# Reading a minibinder's interface with a DUF6917 protein

The target is a bacterial DUF6917 domain-containing protein. Its binding site is a patch of β-strands and neighbouring loops, approached by an 88-residue helical minibinder.

Target sequence: METLRYSAKRHVEGQLVYVLHTRTDERWMHLEDVPSRALLAGEIHELALSINDDLKPTAGVRDVVYIGFFEITVAGIADVGDEVWAGDVHLGDLAGFDFVHMPNHLNVVLSTNQAATGAEMGFDVGTSIRFRTPEGSVLPNVGPRDA

Starting binder: GAEELISEARTYLDEVRAAGLVDNVEEALETIRILLRALKREAKNPENSEEDIEIMHKLQDENIWMAVSLMASYGMSDRDFRRFLESV

Modelled complex:
Amino acid sequence: METLRYSAKRHVEGQLVYVLHTRTDERWMHLEDVPSRALLAGEIHELALSINDDLKPTAGVRDVVYIGFFEITVAGIADVGDEVWAGDVHLGDLAGFDFVHMPNHLNVVLSTNQAATGAEMGFDVGTSIRFRTPEGSVLPNVGPRDA
Amino acid sequence: GAEELISEARTYLDEVRAAGLVDNVEEALETIRILLRALKREAKNPENSEEDIEIMHKLQDENIWMAVSLMASYGMSDRDFRRFLESV
Repeated sequence: METLRYSAKRHVEGQLVYVLHTRTDERWMHLEDVPSRALLAGEIHELALSINDDLKPTAGVRDVVYIGFFEITVAGIADVGDEVWAGDVHLGDLAGFDFVHMPNHLNVVLSTNQAATGAEMGFDVGTSIRFRTPEGSVLPNVGPRDA
Repeated sequence: GAEELISEARTYLDEVRAAGLVDNVEEALETIRILLRALKREAKNPENSEEDIEIMHKLQDENIWMAVSLMASYGMSDRDFRRFLESV
């Protein structure tokens, strides 16, 4: 039997509860050396984007484009590299977590090629937020494929 | 108008930042809620310039971040935060 690590992960789901308007190059964030975190239903976290394509745990982030605050509705595991979607829009890929506002909330930082604020995207309160395992990262749960 | 609201919201944020702590967190959150609701309403007024609307959007974000910071400093829960967000 294969391990459950490839297909047993519950994917985090949530919804926007406040939409933000700001981008800044003056707010320093530090992505913690934490590649994985359980997020529980009822938690509220801040969601932000950065264009920097080298973002990973331990990186500093200065340029930030804010999406909003979101509430977790389906508890699960958020892993660095997960795709994060708002409605049908792929916002970016999870780059890491900034803890400056803990224990109140995380800054959940996504790496993206094209950043826009939650307001610029036209999002509303209630917009779904979903974390998904990237395509090609899920391994089969069964034995060798037929020829 | 917009000019007076912008000045009031900015002055309040400056006062809270300078103080570092507030005497009454519930009163501070109430003031922020009033300012946020006023900023949201005024930003939708088509008579305002695009520049003033953008400033009011930035002030909305600054006020919500101040509220988050105050709630964190005073050990308030996610439920209290959710309730605050629903009120604005």

All structures and effects described here are computational predictions, with no experiment to confirm them. Each variant adds a mutation to the best design so far and is compared with it.

## 1. R82F

Q: What happens when R82F puts an aromatic ring on the binder's fourth helix?

A: The variant is expected to be a much weaker binder. Both side chains rest against the target's V17 and I44, but only arginine forms a salt bridge with its E71. Nonpolar contact apparently cannot replace that charge pair.

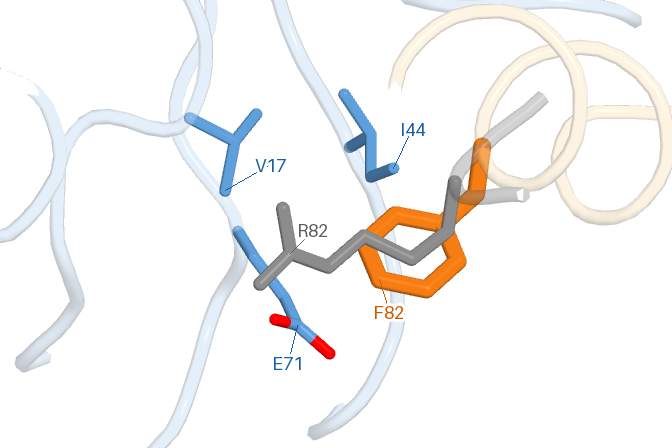
R82F near target V17, I44 and E71, with the old side chain gray, the new one orange and target residues blue. Throughout, dashed lines are the polar contacts of just the one model drawn; some don't hold up in repeat predictions, and the text doesn't count them.

## 2. D78N

Q: How does D78N, which removes a charge from the same helix, fare?

A: The predicted effect is strongly negative. Aspartate only grazes the target's G42, E43, I44 and N104. With asparagine the binder has no reliable placement, so contacts cannot explain the result.

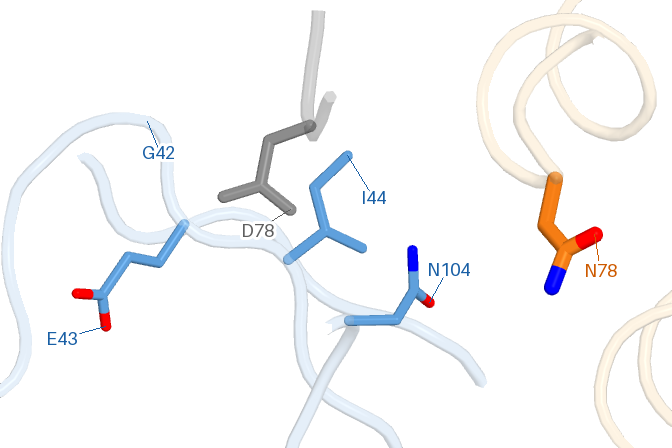
D78N overlaid on the earlier pose, beside target G42, E43, I44 and N104.

## 3. D78P

Q: And proline at that position, D78P?

A: It is expected to reduce affinity sharply. The placement is again uncertain. Proline lacks a backbone NH and restricts the chain, either of which might matter here.

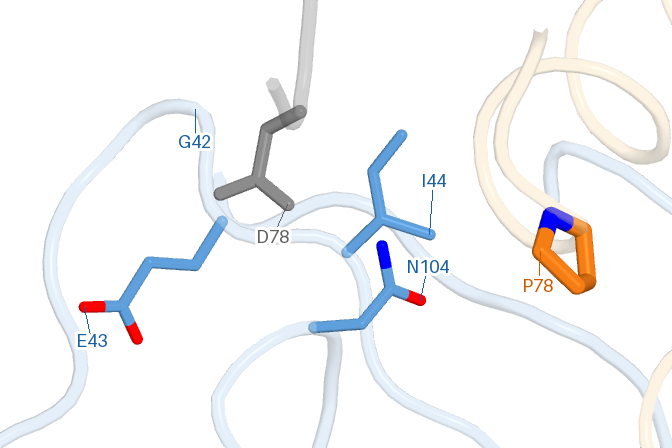
D78P overlaid on the earlier pose, near target G42, E43, I44 and N104.

## 4. W65Y

Q: What does exchanging aromatics with W65Y do on the third helix?

A: This variant is expected to be a weaker binder. Tyrosine keeps tryptophan's hydrogen bond to target E46 and its contacts with L20, Y66 and F69, but leaves T22. Binder V68 also loses target F69, so the new ring may shift its neighbours unfavourably.

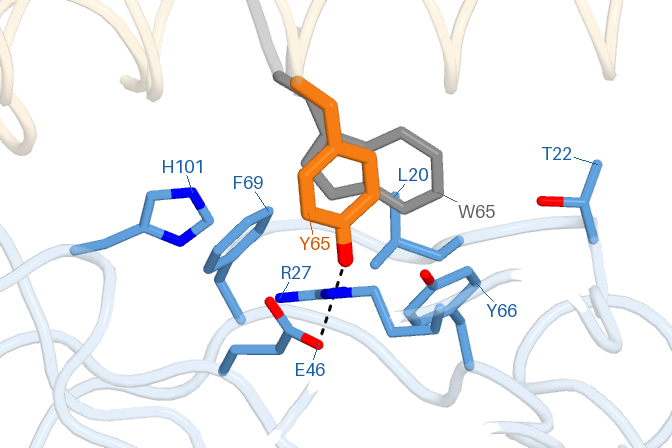
W65Y among target L20, T22, E46, Y66 and F69.

## 5. D78S

Q: What follows when D78S introduces a small hydroxyl side chain?

A: The mutation is expected to enhance affinity. Where aspartate made only glancing contact, serine sits against target E43 and hydrogen-bonds to the backbone of I44 and N104. The backbones of binder M76 and S77 gain bonds to N104 too.

Serine probably lets this stretch settle closer. Removing a negative charge near E43 may contribute, but cannot suffice, given the asparagine result. D78S is carried forward.

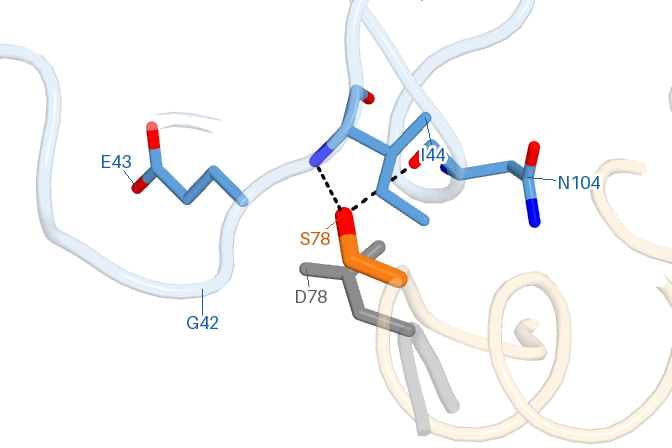
D78S with target G42, E43, I44 and N104.

## 6. S78I

Q: How does the design respond to a branched, nonpolar residue, S78I?

A: The predicted effect is large and negative. The binder adopts a different pose, in which isoleucine has no consistent partner. It cannot make serine's side-chain hydrogen bonds, which may help set the orientation.

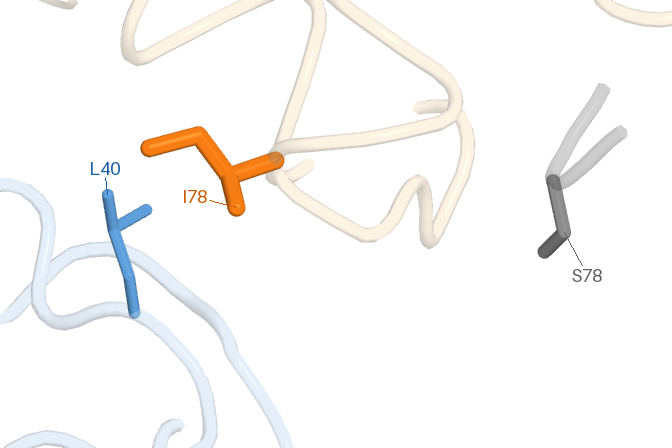
S78I near target L40, with the old binder overlaid on the new pose.

## 7. D61Q

Q: What comes of D61Q, a longer, neutral side chain on the third helix?

A: A much weaker binder is expected. Aspartate hydrogen-bonds to both the side chains and the backbone of target H21 and T22. Glutamine keeps only the bonds to the H21 backbone and T22 side chain, and binder W65 loses its bond to target E46. The short carboxylate seems better matched to this loop.

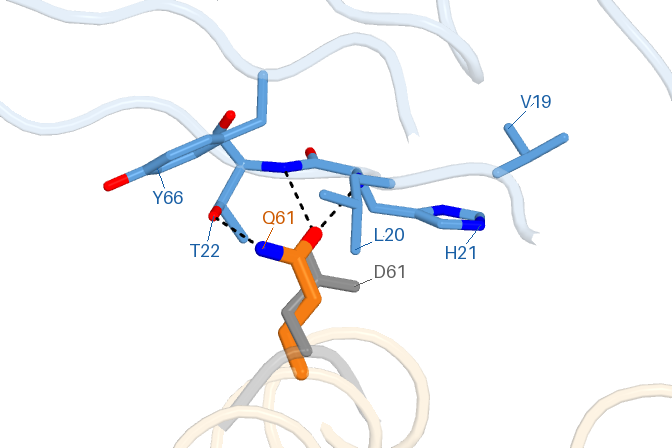
D61Q beside target L20, H21 and T22.

## 8. W65H

Q: Where does a smaller, more polar ring, W65H, leave the design?

A: The predicted effect is positive. Histidine retains the hydrogen bond to target E46 and the contact with Y66, while giving up L20 and T22. Binder D61 now nestles against T22.

Tryptophan, tyrosine and histidine all bond to E46, so that bond alone cannot explain their order. Perhaps the compact ring supplies it with the least crowding. W65H joins D78S in the best design so far.

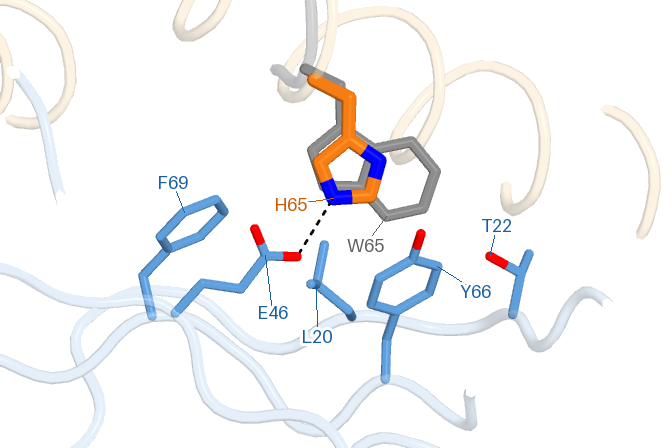
W65H among target L20, T22, E46, Y66 and F69.

## 9. D61T

Q: What about a short hydroxyl residue at position 61, D61T?

A: It is expected to reduce affinity greatly. Threonine merely touches target T22, and all of aspartate's hydrogen bonds disappear. Binder H57 gains a bond to target H21, apparently too little to compensate. As with glutamine, polarity alone does not reproduce the carboxylate's network.

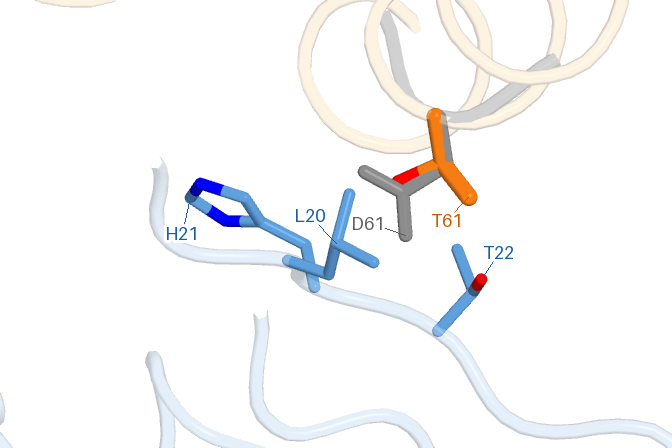
D61T facing target L20, H21 and T22.

## 10. M71N

Q: How does M71N play out further along the binder's third helix?

A: The variant is expected to be a far weaker binder. Methionine only brushes target N104, whereas asparagine hydrogen-bonds to it. However, backbone bonds from binder M76 and S77 to N104 are lost. A new bond may cost more than it brings if it displaces existing ones.

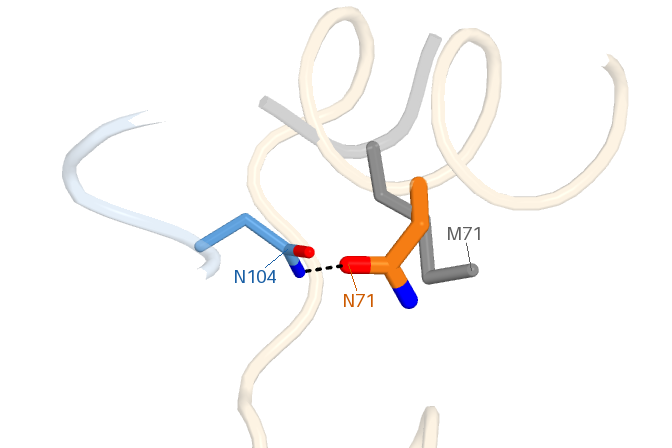
M71N next to target N104.

## 11. V68M

Q: What does a longer hydrophobic side chain, V68M, bring?

A: Its predicted effect is strongly negative. Methionine meets target F69 and H105 just as valine does, but binder S78 loses its contact with E43 and its bond to the N104 backbone. The extra length may push the neighbouring segment out of position.

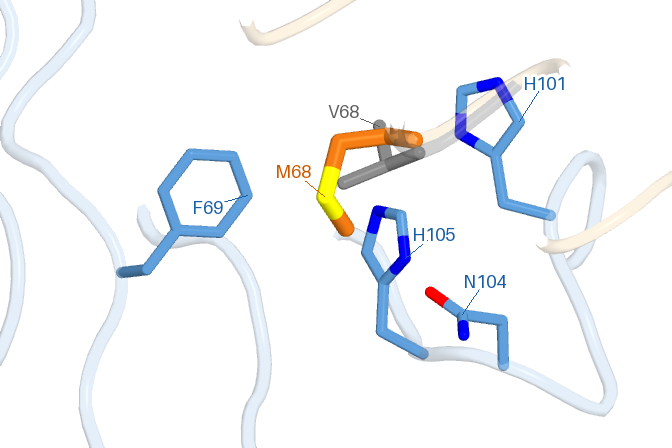
V68M amid target F69, H101, N104 and H105.

## 12. M71S

Q: What if binder position 71 shrinks, with M71S?

A: A large reduction in affinity is expected. Like methionine, serine hardly reaches target N104, yet binder S77 loses its bond to N104, and S78 its bond to the I44 backbone. Both polar replacements disturb this stretch, suggesting that methionine supports it from within the binder.

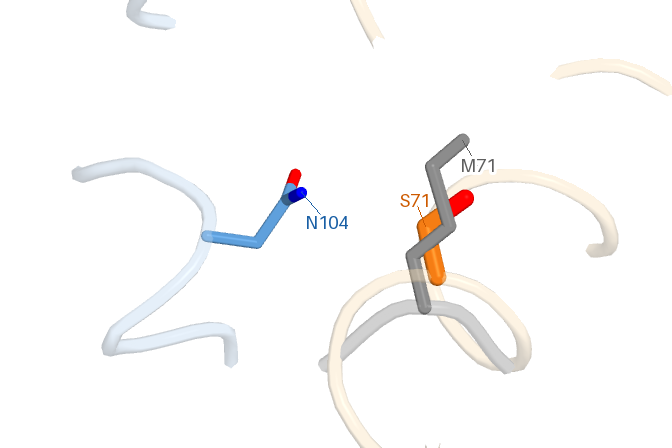
M71S beside target N104.

## 13. L36I

Q: What does swapping isomers with L36I do in the second helix?

A: The predicted effect is negative. Either residue only skims target Y18. Binder L85 trades target V17 for I44, and other contacts appear, so the pattern offers no clear explanation.

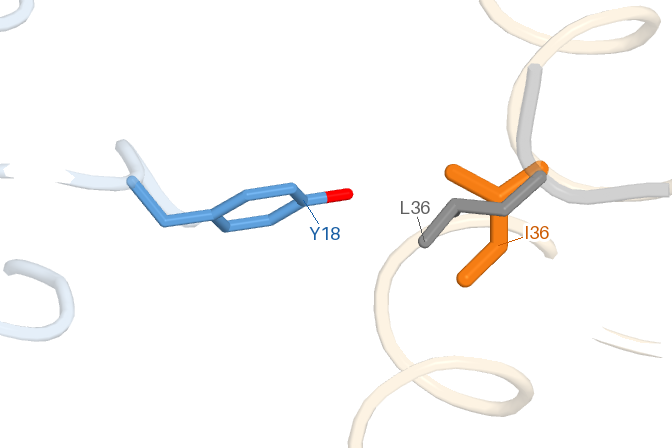
L36I near target Y18.

## 14. L85Q

Q: How does an amide fare near the end of the fourth helix, in L85Q?

A: It is expected to make a much weaker binder. Glutamine keeps leucine's contacts with target V17 and Y18, reaches I44 and hydrogen-bonds to the V17 backbone. Meanwhile, binder M76 and S78 lose bonds to N104, and R82 its bond to the G42 backbone. Satisfying the amide on this largely nonpolar patch may displace the helix.

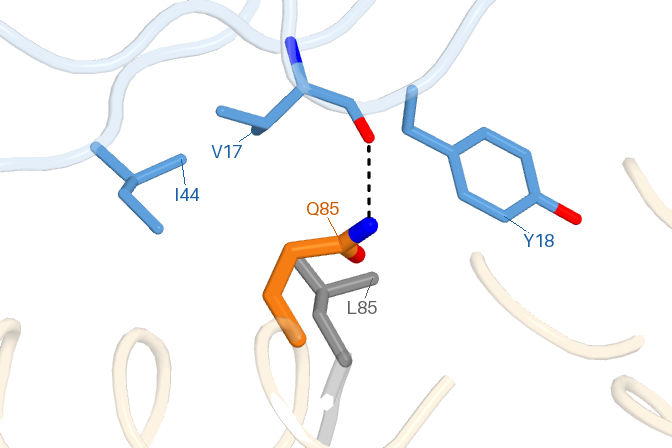
L85Q against target V17, Y18 and I44.

## 15. S78I

Q: What does S78I do now that the binder carries H65?

A: Again it is expected to reduce affinity sharply. This time isoleucine does touch target E43, but serine's bonds to the I44 and N104 backbone are gone, along with a bond from binder M76 to N104. Simply filling the space appears insufficient.

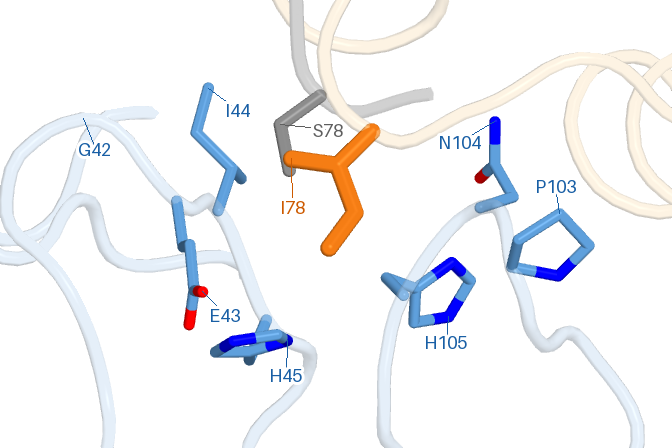
S78I with target E43, I44 and N104 among the surrounding residues.

## 16. G75I

Q: What happens when G75I adds a side chain to the loop between the third and fourth helices?

A: The predicted effect is heavily negative. Glycine lies at the fringe of target P103, and the variant has no dependable pose. The turn may need backbone angles that glycine adopts most easily.

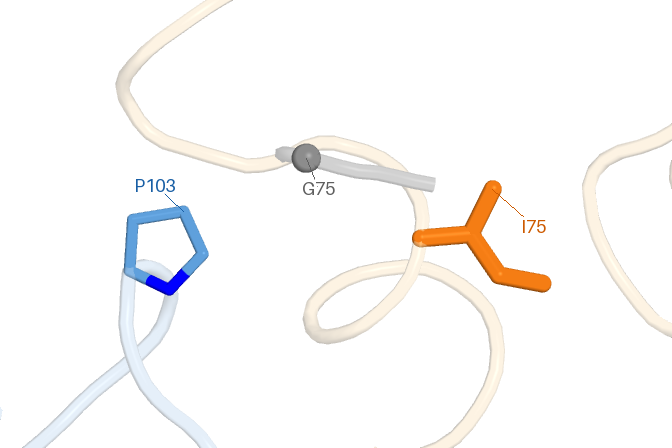
G75I overlaid on the earlier pose, near target P103.

## 17. S78K

Q: What does S78K achieve with a positive charge near target E43?

A: A far weaker binder is expected. Lysine forms no salt bridge and only grazes E43 and N104. Serine's hydrogen bonds vanish, as do backbone bonds from binder M76 and S77 to N104. Fit seems to matter more here than opposite charge.

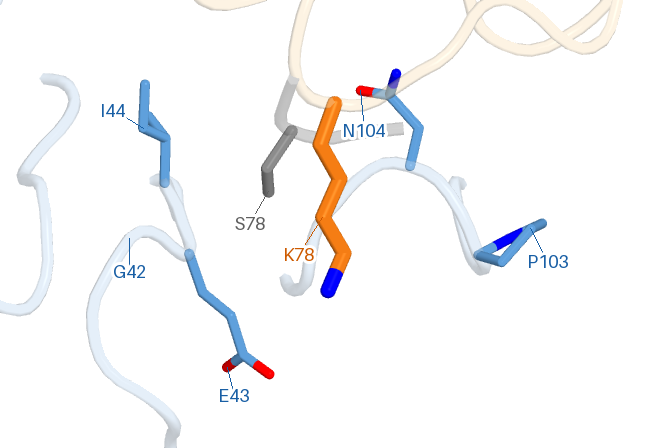
S78K near target G42, E43, I44, P103 and N104.

## 18. S78A

Q: And if S78A removes just the hydroxyl?

A: It is expected to reduce affinity, though less than isoleucine or lysine. Alanine makes only faint contact with target P103 and N104, and serine's bonds to the target backbone are lost. This suggests that both small size and the hydroxyl contribute.

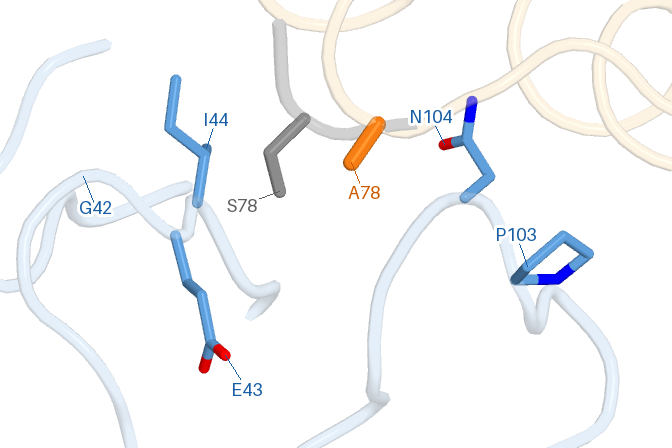
S78A near target G42, E43, I44, P103 and N104.

## 19. G75M

Q: How does the loop respond to a flexible, unbranched side chain, G75M?

A: The predicted effect is large and negative. As with isoleucine, no trustworthy pose emerges, leaving no contacts to interpret. Branching alone is therefore an unlikely cause, and the loop may require glycine itself.

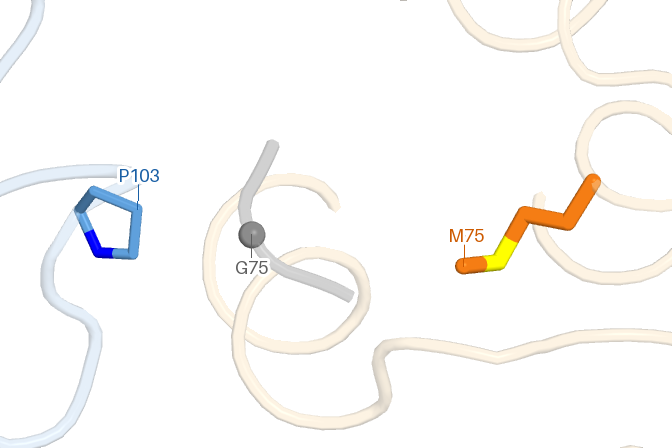
G75M overlaid on the earlier pose, beside target P103.

## What the predictions favor

The best design overall is W65H+D78S. It is expected to be a much stronger binder than the starting design, and its interface is modelled with confidence.

Final binder: GAEELISEARTYLDEVRAAGLVDNVEEALETIRILLRALKREAKNPENSEEDIEIMHKLQDENIHMAVSLMASYGMSSRDFRRFLESV

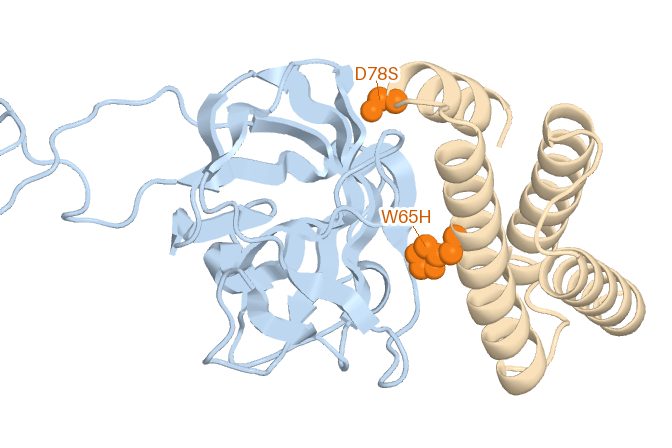
The final complex, with the target pale blue, the binder pale orange and the side chains at positions 65 and 78 as orange spheres.

The predictions favor polar side chains of closely matched size. Binder D61 offers a short carboxylate to the target's H21 and T22, and H65 a compact hydrogen-bonding ring to E46. S78 places a small hydroxyl against the backbone of target I44 and N104, while R82 supplies a positive charge for target E71.

Among the nonpolar contacts, the predictions favor compact V68 against target F69 and H105, and L85 against V17 and Y18. Binder I64 and F81 also cover target F69, though neither is varied here. Behind the interface, binder L36, M71 and G75 are best retained despite their minimal contact.

They argue against losing the charges at binder positions 61 and 82, adding bulk at 68, 75 or 78, and placing polar residues at 71 or 85. Above all, they favor preserving the hydrogen bonds from binder M76, S77 and S78 to target N104, even when a mutation offers a new bond elsewhere.